Minibinder variants against ribonuclease VapC

The target is ribonuclease VapC from Actinomycetes.

Target sequence: MALRIVVDPNVWIAALITDKDDAATVLVARAVLAGDVTAVVSPHLLAELASVLARPKLRRWITPEDAAALVSDLTAIGEPHADPADPPARCRDPKDDYLVALAEAAGALLVTGDGDLLEMEGPKPPTVTPRGLLELLRP

Starting binder sequence: MEFESEEEFYRYLEALEENREEYFEDFEDYDKVFFEILSIFIDGKITKEEFDEFYKVMKKVWKKLKKRQ

Predicted complex (target, then binder):
């Protein structure tokens, strides 16, 4: 049974803009697309990802075609899950409350490089860095 | 992470470029720094020009980390 994860949209962005093919974000992205881990997705998560991918300031690294392909791939291969209603205000940045709530409701690991999410106090879903996830995947 | 001025941001970049062991012992440190600055760029807290200079610095950091292996 594959490990189930919720991937912070910014992990995908980092994977797309780096030119390092062995960066941790790239390796996580490959593991998801290869089916080695299961990415849990929700309408809010996919919309947030699509919104960020479309930002003009990212266009020199991310073409509209690449953005559409990624969202399409994740919609097709991801495990769909509903967004929890009224996510609790738990994050320093309120825009991340939905992501924490989704991971918790799905019983999935949250994969992020955000220090605020990694160091969040109180009950929370298990939260790891992209490199931390890769360590968990090693035989 | 937030910067009060463009001057503070560029001083931060100079410190990163010196690539002292206090900033980067391994690739997890690289990943953390890259993710943090990317996040504030996405949020509009630094300019495209500032992010471009950061990106150039991080390419140098990556090369130094690779040489340590």
């Amino acid at each position: 049974m594959a490990l189930r994860i919720v991937v912070d949209p910014n992990v995908w962005i980092a994977a797309l803009i780096t030119d390092k093919d062995d960066a941790a974000t790239v390796l996580v992205a490959r593991a998801v697309l290869a089916g080695d881990v299961t990415a849990v997705v929700s309408p809010h998560l996919l919309a947030e990802l699509a919104s960020v991918l479309a930002r003009p300031k990212l266009r020199r690294w991310i073409t509209p075609e690449d953005a559409a392909a990624l969202v399409s791939d994740l919609t097709a291969i991801g495990e769909p899950h509903a967004d929890p209603a009224d996510p609790p205000a738990r994050c320093r940045d309120p825009k991340d409350d939905y992501l924490v709530a989704l991971a918790e409701a799905a019983g999935a690991l949250l994969v992020t490089g955000d220090g605020d999410l990694l160091e969040m106090e109180g009950p929370k879903p298990p939260t790891v860095t992209p490199r931390g996830l890769l360590e968990l995947l090693r035989p | 992470m937030e910067f009060e001025s463009e001057e503070e941001f560029y001083r931060y970049l100079e410190a990163l470029e010196e690539n002292r062991e206090e900033y980067f012992e391994d690739f997890e440190d690289y990943d953390k720094v890259f993710f943090e600055i990317l996040s504030i760029f996405i949020d509009g807290k630094i300019t495209k020009e500032e992010f471009d200079e950061f990106y150039k610095v991080m390419k140098k950091v990556w090369k130094k980390l690779k040489k340590r292996q």

All structures and binding outcomes here are computed predictions, not measurements.

Round 1 tests D31Y/D52E. Compared with the starting design, the first parent, this binder shows a large loss of predicted affinity. In the parent, binder Asp31 on helix 2 and Asp52 on helix 3 form salt bridges with target Arg131 and Arg60, respectively. The variant cannot be placed reliably on the target, and neither mutation can be singled out.

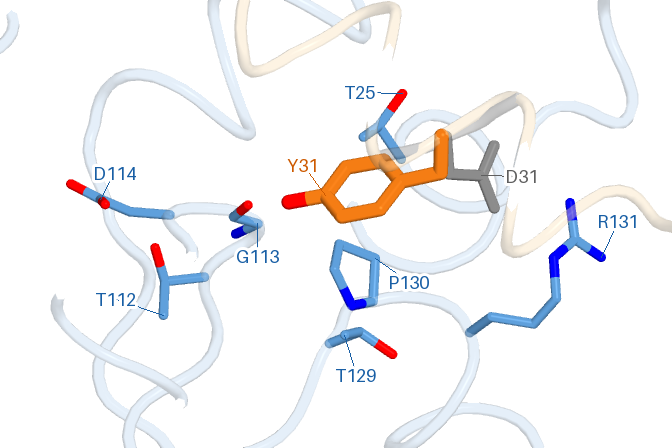
D31Y laid onto the parent's pose near target Thr129 and Arg131, with the old side chain gray, the new one orange and target residues blue. Throughout, dashed lines are the polar contacts of just the one model drawn; a bond that most other predictions lack is treated as absent in the text.

Round 2, F35H/D43Q, sharply weakens predicted affinity. On the parent's helix 2, Phe35 rests against target Asn10, Val11, Gly113 and Asp114, while Asp43 lies near the like charge of target Asp93. The variant's binding geometry is uncertain. A more polar ring at 35 may cost more than removing the repulsion gains.

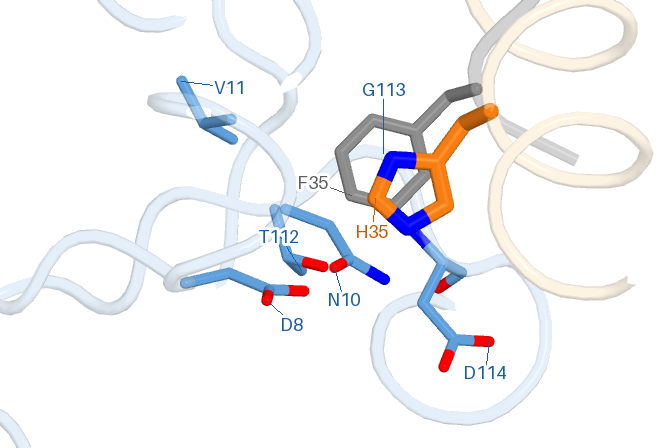
F35H among target Asn10, Val11, Gly113 and Asp114.

In round 3, predicted affinity for the I42L variant falls far below the parent's. Binder Ile42, on helix 2, contacts target Asn10, Ile13 and Val52. Leucine meets target Val52 and Leu58 and keeps the backbone hydrogen bonds to Arg55 and Lys57, while binder Phe41 loses target Leu58. Moving the side-chain branch may disturb the packing in this parent.

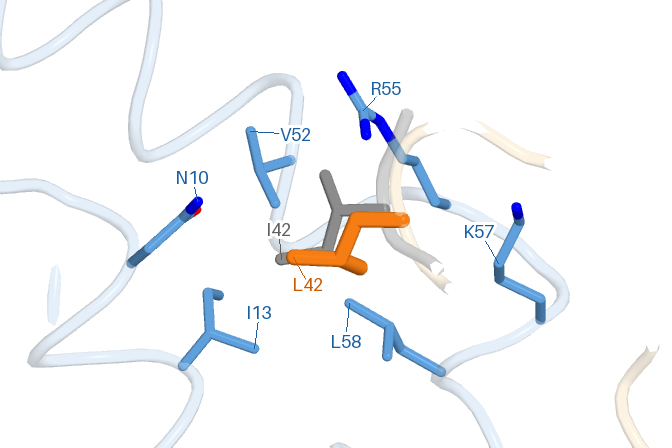
I42L beside target Asn10, Ile13, Val52 and Leu58.

Once K48E is introduced in round 4, the design is predicted to bind much more tightly. Binder Lys48, on helix 3, places a positive charge near target Arg60. Glutamate forms a salt bridge with that arginine and lies against target Lys57 and Trp61 too, so turning repulsion into attraction likely explains the gain. Elsewhere, binder Phe27, Tyr30 and Asp31 pick up target Lys20, and binder Lys66 loses its bridge to target Asp22. K48E is carried forward.

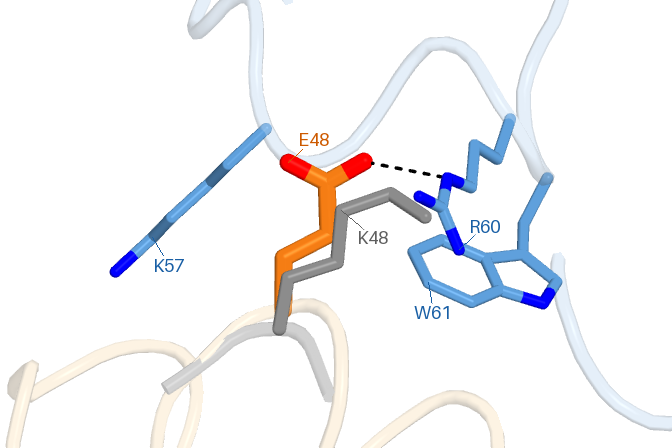
K48E with target Lys57, Arg60 and Trp61.

In round 5, the binder carrying I42K shows a large loss of modelled affinity against the new parent. Lysine gains a hydrogen bond to target Asn10 and a salt bridge to the target's own Glu48, but gives up isoleucine's contact with target Ile13. These polar bonds probably do not repay the cost of stripping water from a charge beside target Val52.

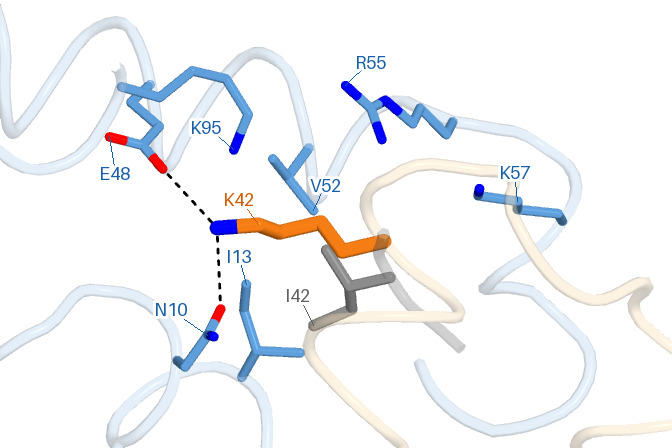
I42K near target Asn10, Ile13, Glu48 and Val52.

Round 6, Y30E/F41I, greatly weakens computed affinity. On the parent's helix 2, Tyr30 touches target Lys20, and Phe41 sits against target Lys57, Leu58 and Trp61. No dependable arrangement emerges for the variant, so contacts cannot show which mutation is responsible.

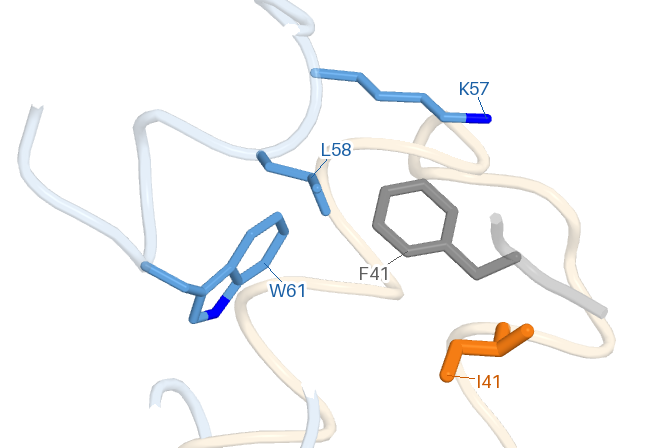
F41I laid onto the parent's pose beside target Lys57, Leu58 and Trp61.

For the F41Q variant in round 7, predicted affinity falls relative to the parent. Glutamine keeps the backbone hydrogen bond and packing with target Lys57, but lacks the ring's contacts with Leu58 and Trp61. Binder Glu48 and Asp52 also lose target Trp61. A flexible amide seems a poor substitute for phenylalanine on this nonpolar patch.

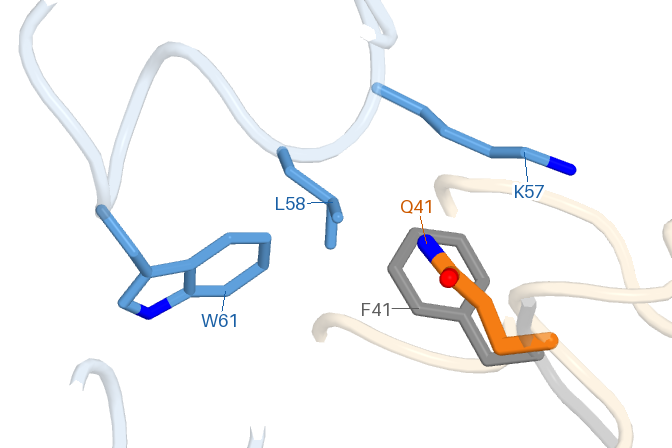
F41Q with target Lys57, Leu58 and Trp61.

With Y55L in round 8, the design becomes a tighter binder in the prediction. Binder Tyr55, on helix 3, contacts target Ile17 and Trp61 and hydrogen bonds to the Ile17 backbone. Leucine keeps the packing without that bond, suggesting that a compact hydrophobe suffices. Helix 2 contacts also shift and may contribute: binder Phe35 gains target Ala14 and Thr25, binder Phe27 gains target Arg131, and the round 4 contacts with target Lys20 disappear. Y55L joins K48E in the parent.

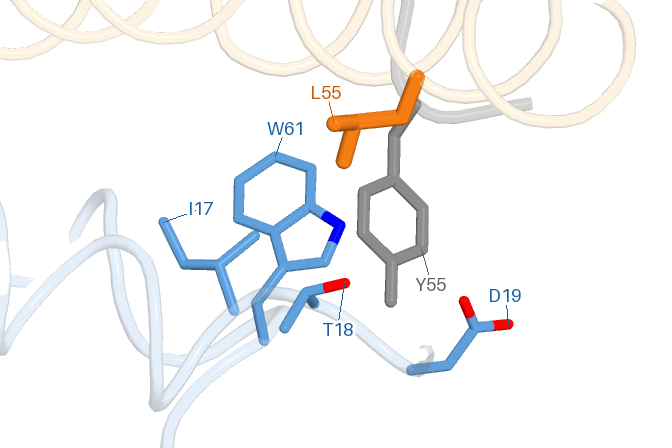
Y55L near target Ile17, Thr18, Asp19 and Trp61.

In round 9, the binder carrying F27D/D31E shows essentially no change in predicted affinity. In the parent, both helix 2 positions engage target Arg131. The new carboxylates each bridge to target Lys20 and Arg131, and binder Glu31 hydrogen bonds to the backbone of target Ala24. However, binder Asp27 approaches the negative target Asp22, and binder Phe35 loses target Ala14, Thr25 and Pro130. Gains and losses may cancel, and the parent stays.

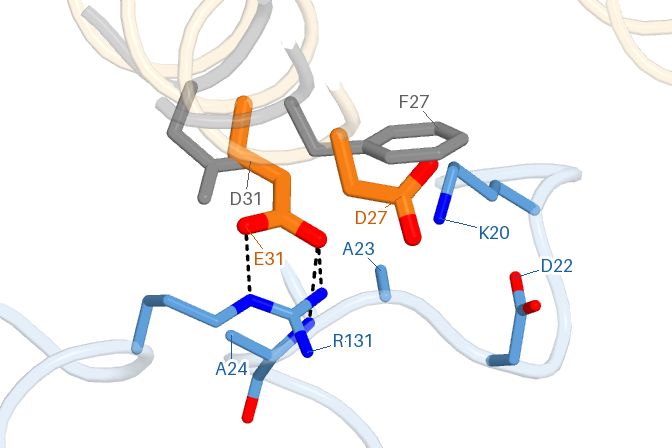
F27D/D31E with target Lys20, Asp22, Ala24 and Arg131.

Round 10, R20W/I42L, improves predicted affinity. Binder position 20, on helix 1, has no lasting target contact as arginine or tryptophan. Binder Leu42 trades target Ile13 for Leu58, which binder Phe41 again loses, while binder Glu28 gains packing against target Thr129. The contacts do not explain the contrast with round 3; Trp20 on the binder, the changed parent or both could matter. Both mutations are carried forward.

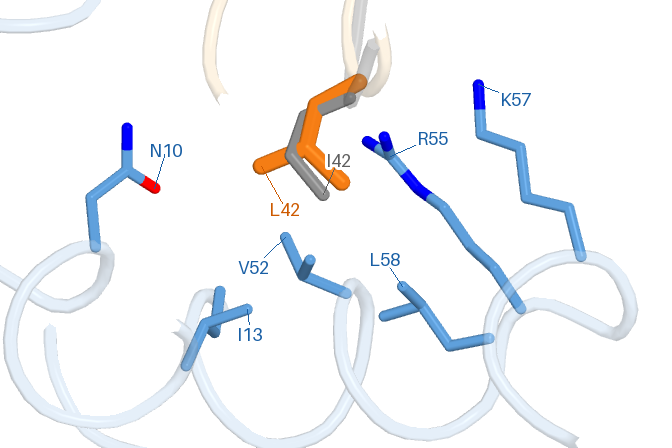
I42L among target Ile13, Val52, Arg55, Lys57 and Leu58.

For F51I in round 11, computed affinity drops steeply from the parent's. Binder Phe51, on helix 3, lies against target Ile17 and Trp61, whereas isoleucine only grazes Trp61. Binder Glu48 and Asp52 also lose packing with target Arg60. The smaller side chain probably cannot span this hydrophobic surface.

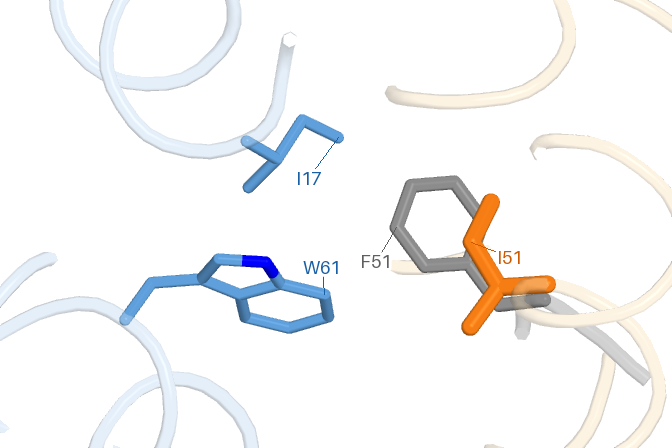
F51I beside target Ile17 and Trp61.

Once E48W is introduced in round 12, the design is expected to bind more weakly. Tryptophan leans on target Arg60 and Trp61, but glutamate's salt bridge to Arg60 and contact with Lys57 are gone. Added bulk apparently does not replace the complementary charge.

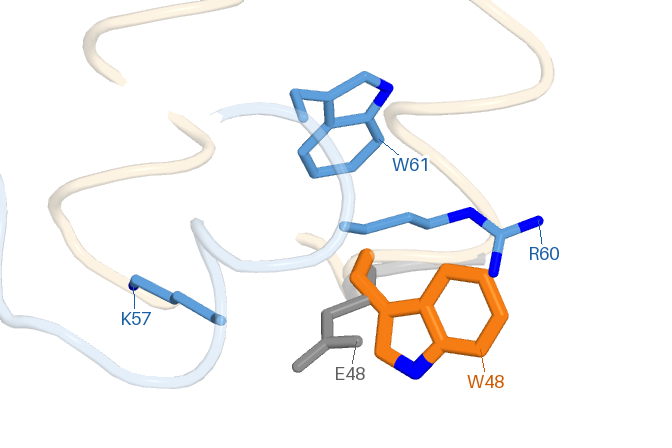
E48W with target Lys57, Arg60 and Trp61.

In round 13, the binder carrying F35V/L38N shows a large predicted loss of affinity relative to the parent. Binder Phe35 fills a site lined by target Asn10, Val11, Ala14, Thr25, Gly113 and Pro130, where valine only brushes Asn10 and Ala14. One helical turn along, binder Leu38 covers target Ile13 and Ala14, while asparagine meets Ile17 instead. Lost hydrophobic packing is the likely cause, though each mutation's share is unknown.

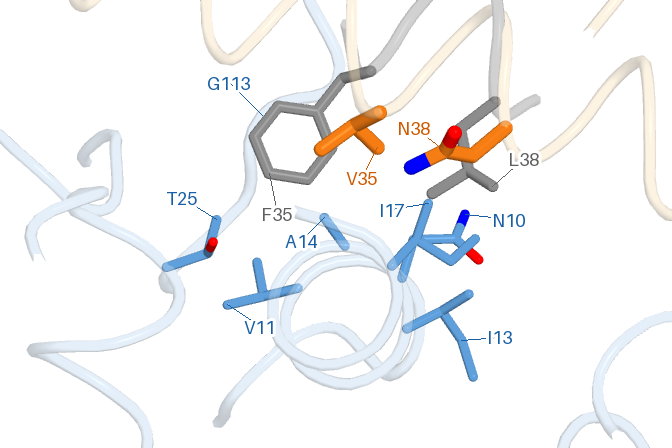
F35V/L38N near target Asn10, Ile13, Ala14 and Ile17.

Round 14, E48W/K59Y, severely weakens modelled affinity. Binder position 48 again loses its bridge to target Arg60. Farther along helix 3, binder Lys59 pairs with target Asp19, whereas tyrosine hardly reaches Asp19 or Lys20. The drop is larger than for E48W alone, suggesting that this charge pair matters too.

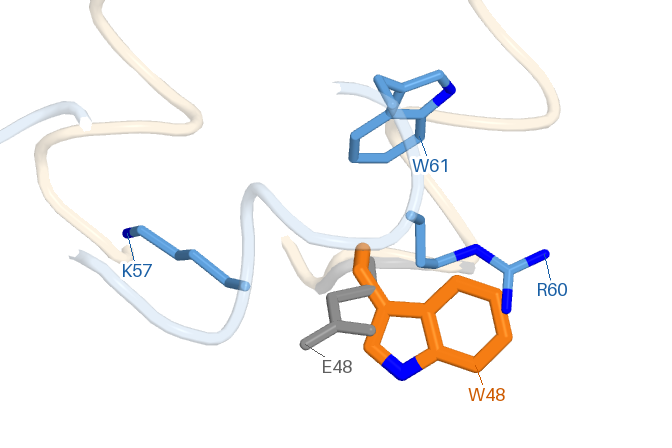
E48W beside target Lys57, Arg60 and Trp61.

For D31N/F41Y in round 15, predicted affinity falls far below the parent's. Neutral asparagine loses the salt bridge to target Arg131 and only skims Ala24. Tyrosine adds a hydrogen bond to the backbone of target Lys57 but loses contact with Trp61. Either change could account for the result.

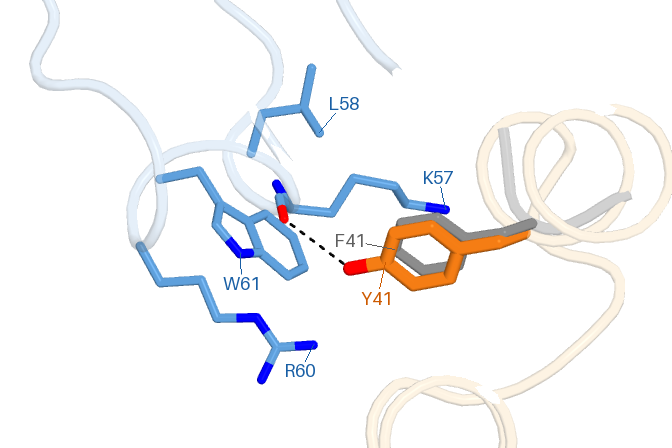
F41Y with target Lys57, Leu58, Arg60 and Trp61.

With F35Q in round 16, the design becomes a weaker binder in the prediction. Of the broad site that binder Phe35 occupies, glutamine retains only target Gly113. This single mutation supports the idea that the site prefers a large nonpolar ring.

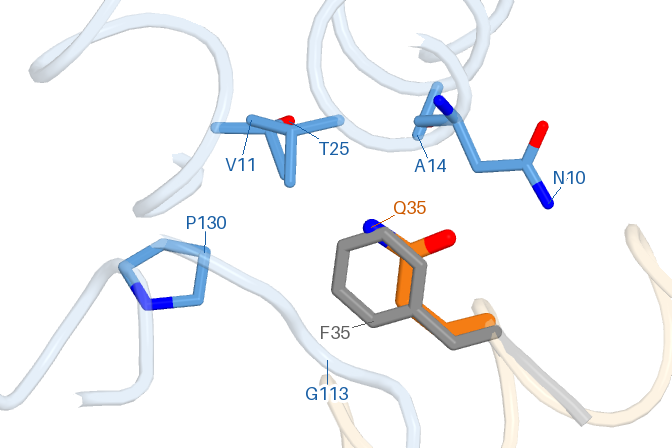
F35Q among target Asn10, Val11, Ala14, Thr25, Gly113 and Pro130.

In round 17, the binder carrying E48K shows a large loss of computed affinity against the parent. The restored lysine touches target Arg60 and Trp61 but cannot make glutamate's salt bridge, and binder Asp52 loses packing with those same residues. This mirrors round 4 and points again to charge.

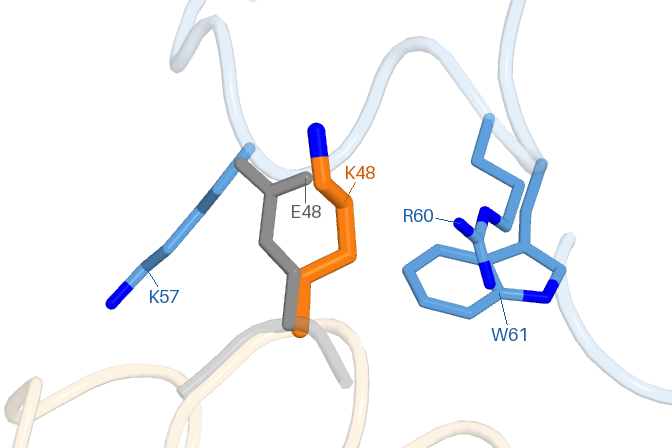
E48K near target Lys57, Arg60 and Trp61.

Round 18, F41W, strongly weakens predicted affinity. Tryptophan keeps phenylalanine's contacts with target Lys57 and Trp61 and adds Leu58. However, binder Leu42 loses target Leu58 and its backbone hydrogen bond to Lys57, and binder Glu48 also loses target Lys57. The larger ring may crowd out its neighbors.

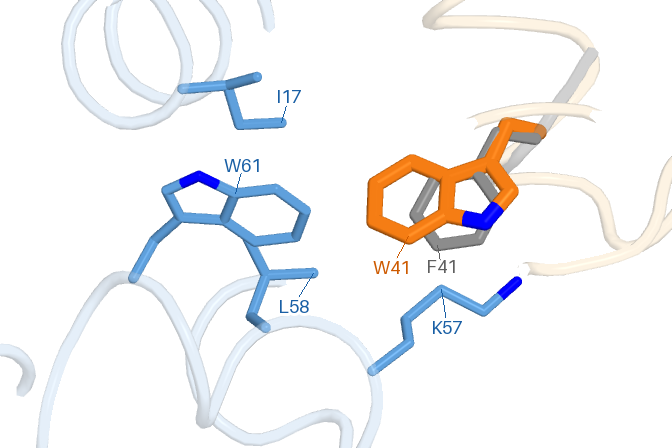
F41W with target Ile17, Lys57, Leu58 and Trp61.

For W62Q in round 19, modelled affinity falls relative to the parent. Binder Trp62, on helix 3, covers target loop residues Lys20, Asp22 and Ala23. Glutamine keeps only Lys20 of these and adds a hydrogen bond to target Asp19, while binder Glu28 loses target Thr129. The new bond seems not to compensate for the broad ring.

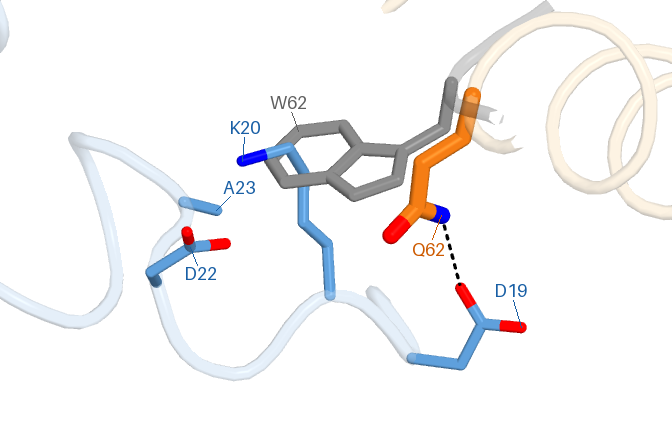
W62Q beside target Asp19, Lys20, Asp22 and Ala23.

The best design overall is the round 10 variant, carrying R20W/I42L/K48E/Y55L. It is predicted to bind far better than the start, with a confidently modelled interface.

Final binder sequence: MEFESEEEFYRYLEALEENWEEYFEDFEDYDKVFFEILSIFLDGKITEEEFDEFLKVMKKVWKKLKKRQ

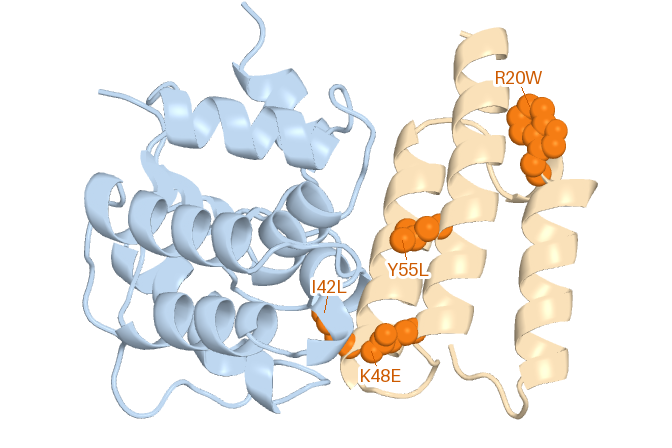
The whole final complex, with the target pale blue, the binder pale orange and the side chains that differ from the start as orange spheres.

The predictions favor a closely fitted hydrophobic face on binder helices 2 and 3. They prefer phenylalanine at binder position 35 against the target site around Val11 and Ala14, at 41 against target Lys57 and Trp61, and at 51 against target Ile17 and Trp61. Leucine is favored over tyrosine at binder position 55, and tryptophan over glutamine at 62. Binder Leu38 covers target Ile13 and Ala14, though it is never changed alone. Binder position 42 appears to suit an aliphatic side chain, with the choice of leucine or isoleucine depending on the rest of the sequence.

Around that face, the predictions favor complementary charges, most clearly binder Glu48 opposite target Arg60. Paired mutations also suggest keeping an acid at binder position 31 for target Arg131 and lysine at 59 for target Asp19. On the binder, the predictions disfavor lysine at 42 or 48, smaller or more polar replacements for Phe35, Phe41 and Phe51, and a larger ring at 41. An added hydrogen bond or salt bridge tends to bring no predicted benefit when it costs nonpolar packing.